Interviewer: What is the target, and where does the binder sit?

Designer: It is a DUF222 domain-containing protein from Gammaproteobacteria. The site is a mostly helical surface near its C-terminal end, mixing nonpolar and charged side chains. Every structure and outcome here is a computed prediction, untested by experiment.

Interviewer: The target sequence is: MSVAATALQPLESVADDLVTSCRTVARQGYRLLVLLREFDIRRGYREARGKGRCAADSAEWLAARCGMGRDVVRDKLRVAYALLNLPETESAFEAGELTFTKVRALTEVATLDNEAVLIDFARAMTDAQVVDYCRRLLVRPAHIGCERRRDRS

The starting minibinder is: SDKEMLKTLLYLEVDVVRPTYSDPEEQEKNMQAPLDKGKKHAKKRGVDWDEVLKDVKAYQKSLD

Backbone model:
Amino acid sequence: MSVAATALQPLESVADDLVTSCRTVARQGYRLLVLLREFDIRRGYREARGKGRCAADSAEWLAARCGMGRDVVRDKLRVAYALLNLPETESAFEAGELTFTKVRALTEVATLDNEAVLIDFARAMTDAQVVDYCRRLLVRPAHIGCERRRDRS
Amino acid sequence: SDKEMLKTLLYLEVDVVRPTYSDPEEQEKNMQAPLDKGKKHAKKRGVDWDEVLKDVKAYQKSLD
Repeated sequence: MSVAATALQPLESVADDLVTSCRTVARQGYRLLVLLREFDIRRGYREARGKGRCAADSAEWLAARCGMGRDVVRDKLRVAYALLNLPETESAFEAGELTFTKVRALTEVATLDNEAVLIDFARAMTDAQVVDYCRRLLVRPAHIGCERRRDRS
Repeated sequence: SDKEMLKTLLYLEVDVVRPTYSDPEEQEKNMQAPLDKGKKHAKKRGVDWDEVLKDVKAYQKSLD
């Protein structure tokens, strides 16, 4: 949509499109993780392209081709793999209901047994609130079992 | 468990509200939104809300 076309829209339509755009950004964040995970599973970074030497990992490969730092790519990849064990969180992210920032925080504390309540609360919070909640969950000794620590217990 | 996580989230809300408001009436008022959220979740997922609420109130008293 052009700037001129947007300026002609009624305010109600601009507001609706704005909300839809936020959800679309979230859905594209999910799609990025799906692609990155598949690329990593197939070891796509081992395919020589252009320079004759292969990247050492997916993070080096993608960082060389876009503006993301390697640590950012590694963190996205961690989240992408974590979602394989969190089906309700993955579904909510795919639907555009959660930002990447919220999903990243949730993957640090959520388990299959508890992800439902975390998602319900996270929908109603800001990104900062979700990050704070997840950090506080990680430091509460009485509830450390909410993390994936069943193999240690 | 879903019930234990719900209690934990509500305990975290108490931990925010209690030092923010010195007046007990303001503390109770500001707990209403998180408690409504928890009740809605408990109804949706079949969690015993009365048990959760009882434990949250006990936690609040333990901090007095």

How do we tell their residues apart?

Designer: The binder has 64 residues and three helices, so any higher number belongs to the target. Each trial mutates the parent, meaning the best design so far, and is compared with it.

Interviewer: What does S1F/D2Y do?

Designer: Predicted binding is much weaker. In the parent, S1 grazes target D113 and N114, while D2 grazes D113, A116 and V117. With two aromatic rings there, the binder cannot be placed reliably. This tip may tolerate bulk poorly.

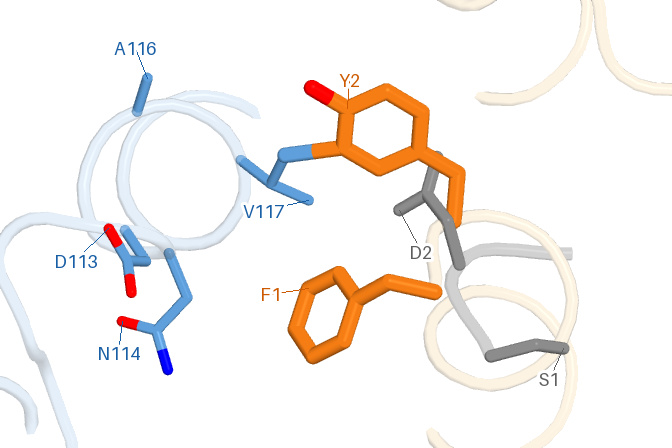
S1F/D2Y beside target D113, N114, A116 and V117, with old side chains gray, new ones orange and target residues blue. Only one of the repeated predictions is pictured each time, with dashes for its possible hydrogen bonds; the text goes by what most predictions agree on, which may be fewer bonds.

Interviewer: And H41N/E51V?

Designer: It is predicted to bind far worse. H41, on helix 2, rests against target A116 and V117 and hydrogen-bonds to D120, whereas E51 has no lasting target contact. The variant's pose is uncertain, but the smaller asparagine may fill histidine's place poorly.

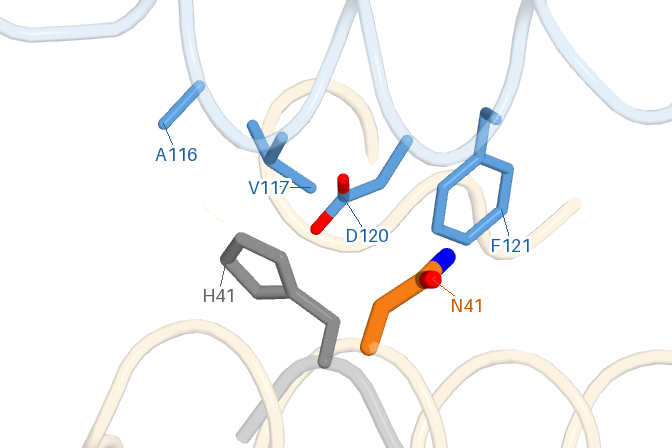
H41N overlaid on the parent's pose, with target A116, V117, D120 and F121.

Interviewer: What about M5V/L10M?

Designer: That is computed to be unfavorable. On helix 1, M5 lies against target N114, V117, L118 and L137, and L10 meets F121. No dependable pose emerges for the variant. Valine is shorter than methionine and less suited to a helix, though L10M could also contribute.

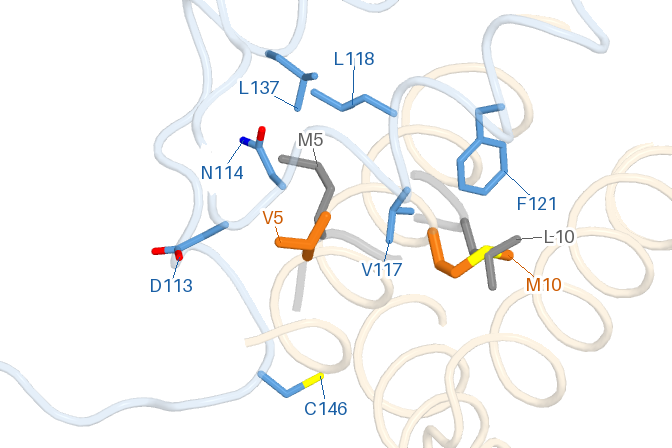
M5V/L10M near target N114, V117, L118, F121 and L137.

Interviewer: How does M5F/D15M fare?

Designer: Predicted binding is weaker. A rigid ring replaces the flexible M5, and position 15 loses the charge behind its salt bridges to target R136 and R140. Either could matter, and the pose is too uncertain to say.

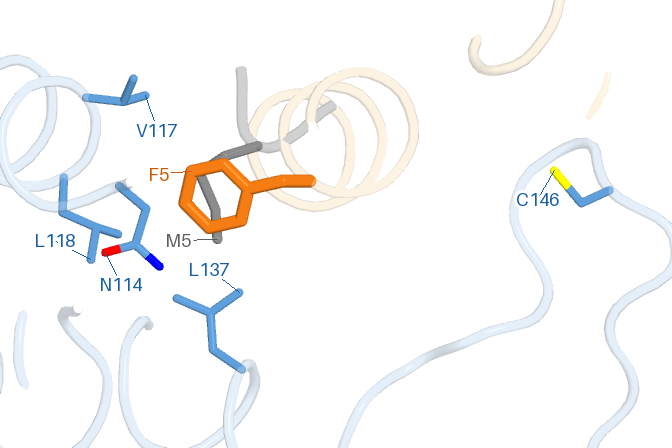
M5F with target N114, V117, L118 and L137.

Interviewer: What happens with S1E/K37I?

Designer: Predicted binding is much stronger, and this becomes the parent. E1 has no persistent target contact. K37 lay against target F121, and I37 meets both F121 and D120. The binder shifts: K40 gains a salt bridge to D120, the L9 backbone hydrogen-bonds to Y133, and E13 reaches F121. Meanwhile M5 leaves L118 and L137, and L6 leaves F121. Nonpolar isoleucine plausibly suits that ring better than lysine, although neither mutation is tested alone.

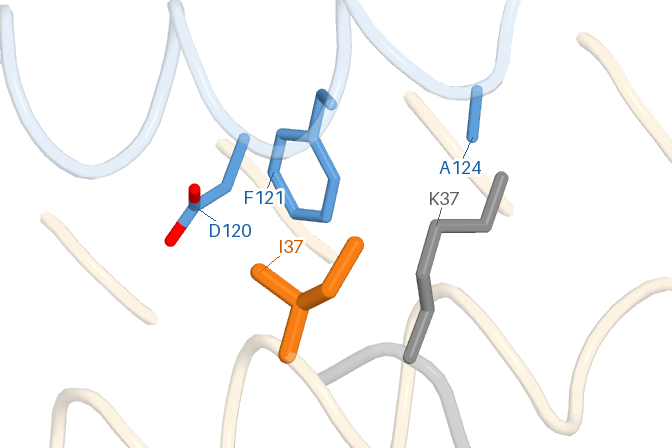
K37I beside target D120, F121 and A124.

Interviewer: And L12G/R45Q?

Designer: The pair is predicted to be very harmful. L12 sits against target Y133, R136 and L137, and R45 hydrogen-bonds to the backbone of D113. The variant has no trustworthy pose. Glycine removes the side chain and may loosen helix 1, while glutamine may fall short of D113.

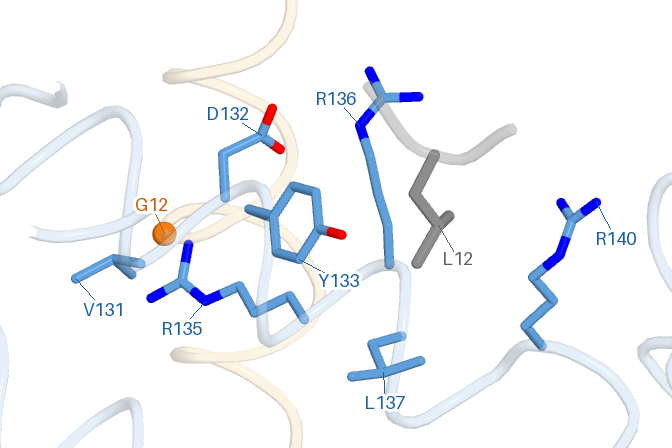
L12G overlaid on the parent's pose, with target Y133, R136, L137 and R140.

Interviewer: What does Y59D/L63N do on helix 3?

Designer: It is predicted to bind much worse. Y59 only brushes target R140, and L63 and both replacements make no regular contact. Elsewhere, L9 loses its packing against Y133, while E13 reaches M125 and V16 reaches R136. These contacts hardly explain so large a drop; the larger, more hydrophobic originals may support the binder's own fold.

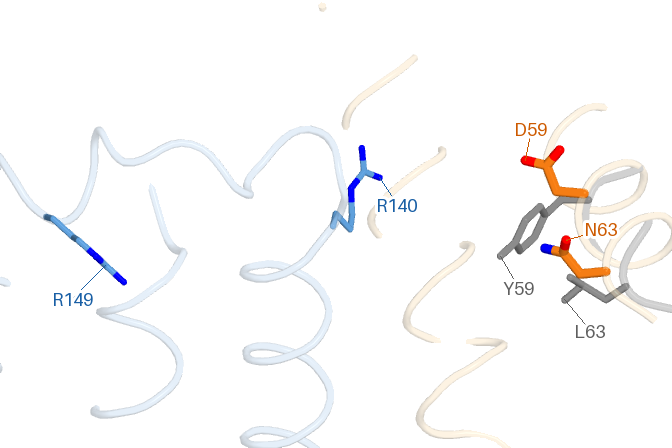
Y59D/L63N with target R140 and R149.

Interviewer: How about L6V/L63D?

Designer: That is computed to be strongly unfavorable. L6 touches target V117, and the shorter valine loses that contact. L9 and E13 stop packing against Y133, though V17 picks it up and V16 meets R136. Position 63 stays off the target, so any cost from aspartate is probably indirect.

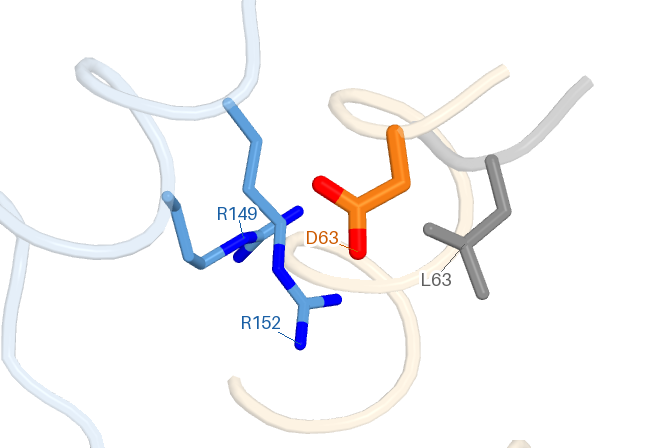
L63D with target R149 and R152.

Interviewer: And E13F/D15G?

Designer: The variant is predicted to bind worse. Position 13 keeps target F121 but trades Y133 for M125. G15 gives up the salt bridge to R140 and merely skims R136. L12 also loses R136, although L9 gains F121 and V16 gains Q129. The missing charge or a floppier helix may outweigh the new packing.

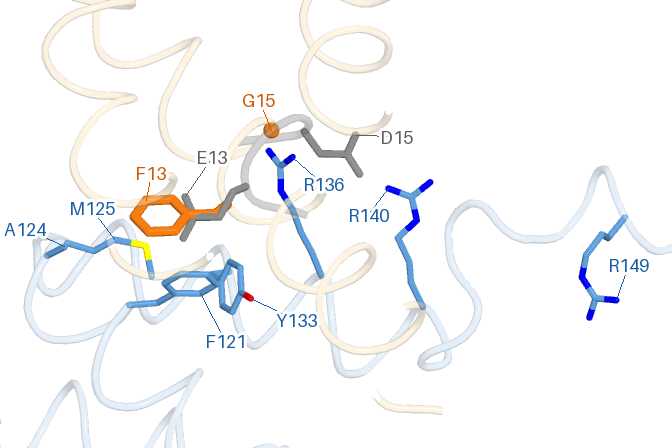
E13F/D15G near target F121, M125, Y133, R136 and R140.

Interviewer: What comes of E4D/L63F?

Designer: It is predicted to be harmless, with no real gain, so the parent stays. Neither position engages the target before or after. Position 4 remains acidic and 63 remains hydrophobic, which fits a structural role for the latter.

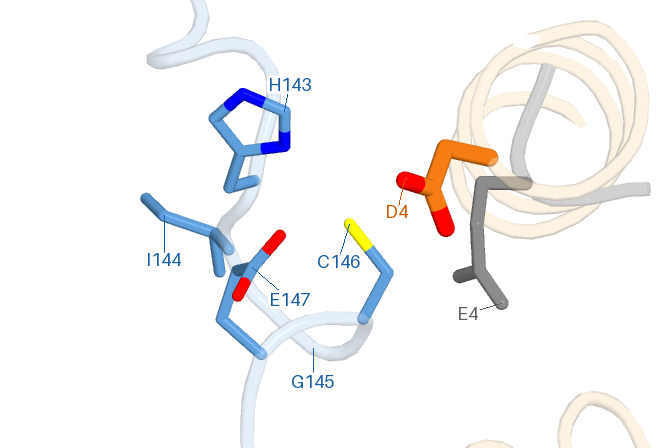
E4D with target residues H143 through E147.

Interviewer: What about L12T/E13A?

Designer: This is predicted to bind better, and both mutations are carried forward. T12 keeps leucine's contacts with target Y133, R136 and L137 and adds a hydrogen bond to R140. Where E13 lay against F121 and Y133, A13 just grazes Y133. V16 gains D132, while L9 loses its packing against Y133. Threonine's methyl and hydroxyl may suit this mixed surface, or removing a charge beside the aromatic rings may help.

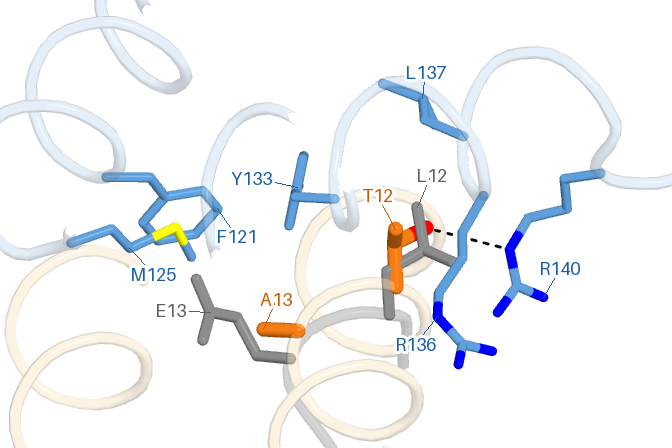
L12T/E13A beside target F121, Y133, R136, L137 and R140.

Interviewer: How does M5W/R45E do?

Designer: Predicted binding is weaker. W5 keeps target V117 but swaps N114 for R148, and E45 loses the hydrogen bond to the D113 backbone. L6 leaves V117 and L9 leaves L118, though P34 gains F121. Tryptophan may prop helix 1 away, and glutamate is probably a poor neighbor for acidic D113.

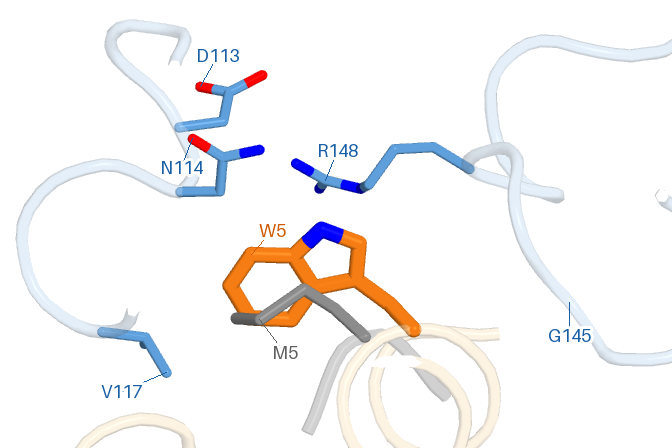
M5W near target D113, N114, V117 and R148.

Interviewer: And D15E/V16I?

Designer: Predicted binding is about the same, and the parent is kept. E15 retains the salt bridge to target R140 and adds one to R136. I16 extends valine's contacts with D132 and Y133 to M125, Q129 and R136, and A13 meets F121. The contacts do not explain why this broader interface brings no gain.

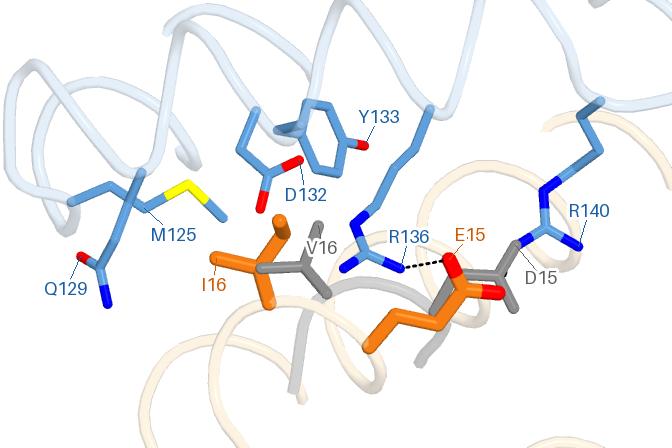
D15E/V16I with target M125, Q129, D132, Y133, R136 and R140.

Interviewer: What does M5S/H41R give?

Designer: Much weaker predicted binding. Serine loses methionine's contacts with target N114 and V117, while L6 comes off V117 and L9 off L118. R41 keeps V117 but exchanges A116 and the D120 hydrogen bond for a salt bridge to D113 and a hydrogen bond to its backbone. The new polar links apparently cannot replace what is lost.

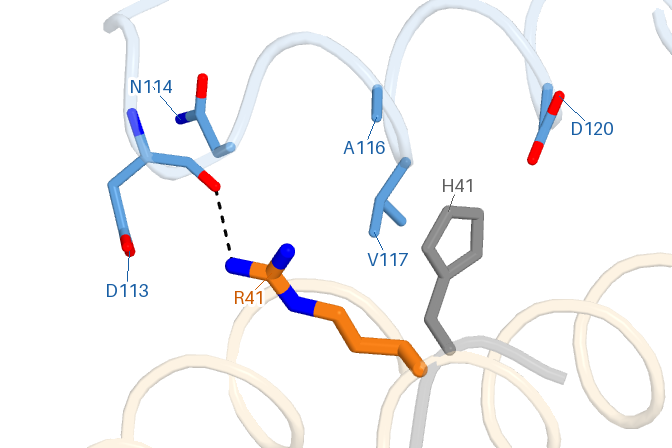
H41R beside target D113, A116, V117 and D120.

Interviewer: How about Y11E/P34Y?

Designer: The pair is computed to be neutral, so it is not kept. Y11's glancing contact with target R140 becomes a salt bridge, and Y34 lies against F121 and M125, where proline only brushed F121. Both look chemically reasonable, and the contacts leave the lack of benefit unexplained.

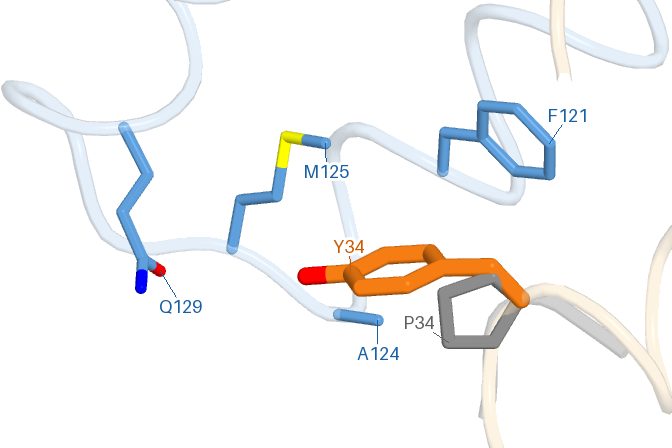
P34Y near target F121, A124, M125 and Q129.

Interviewer: And H41N/Y59L?

Designer: That is predicted to be harmful. N41 keeps target V117 and the hydrogen bond to D120 but loses A116. In this parent Y59 hydrogen-bonds to R140, which leucine's side chain cannot do. Y11 settles against R140, and A13 against F121 and Y133, seemingly without compensating. Either mutation could be responsible.

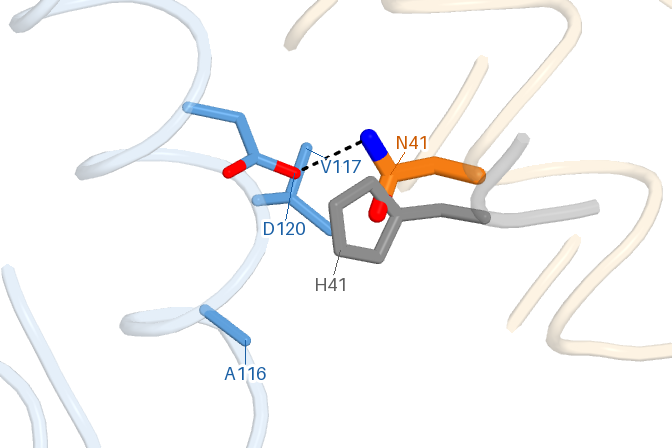
H41N with target A116, V117 and D120.

Interviewer: What happens with A13T/I37W?

Designer: It is predicted to bind far worse. In the parent, A13 lightly touches target Y133 and I37 fits against D120 and F121. The variant cannot be positioned with confidence. Tryptophan may be too large for that spot, though threonine could also disturb helix 1.

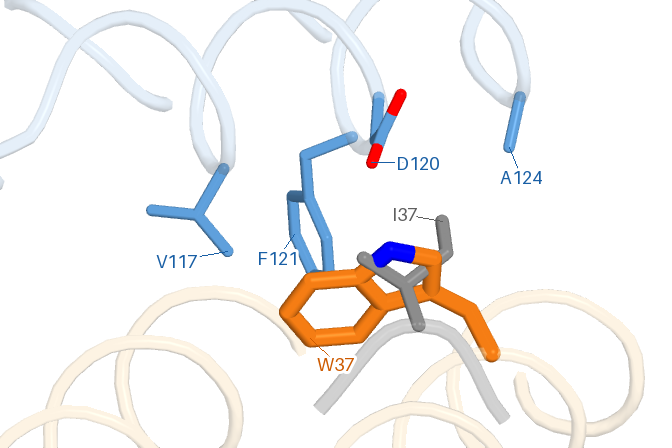
I37W beside target V117, D120, F121 and A124.

Interviewer: Which design is best overall?

Designer: The one carrying S1E/L12T/E13A/K37I. It is predicted to bind far better than the start, with a confidently modelled interface. Its sequence is: EDKEMLKTLLYTAVDVVRPTYSDPEEQEKNMQAPLDIGKKHAKKRGVDWDEVLKDVKAYQKSLD

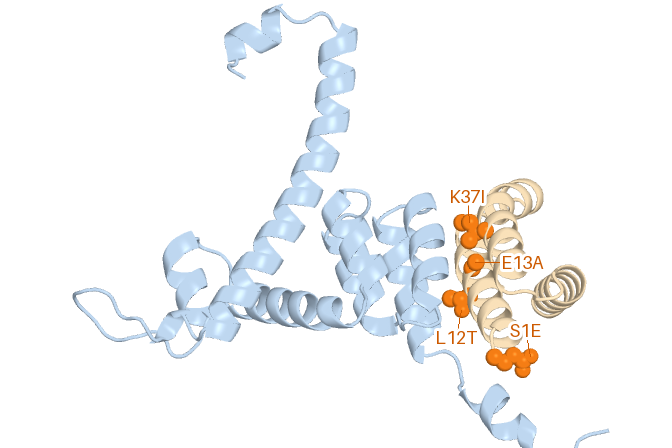
The final complex, with the target pale blue, the binder pale orange and side chains that differ from the start as orange spheres.

Interviewer: So what does this target want from a binder?

Designer: The predictions favor medium-sized nonpolar side chains over target V117, L118, F121 and L137, supplied by binder M5, L6, L9, L10 and I37, with V16 against D132 and Y133. Polar partners flank that patch. On one side, T12 and Y59 hydrogen-bond to target R140, and an acidic residue at 15 forms a salt bridge with it. On the other, K40 and H41 engage D120, and R45 reaches the D113 backbone. A small residue at 13 is favored alongside T12, as is a hydrophobic one at 63, perhaps for the fold.

Because the mutations come in pairs, individual blame is an inference. Still, the predictions argue against aromatics at the binder's N-terminal tip, short or aromatic residues at 5, a shorter one at 6, glycine in helix 1, tryptophan at 37, replacing H41, R45 or Y59, and a polar residue at 63. Extra contacts around the rim do not by themselves strengthen predicted binding.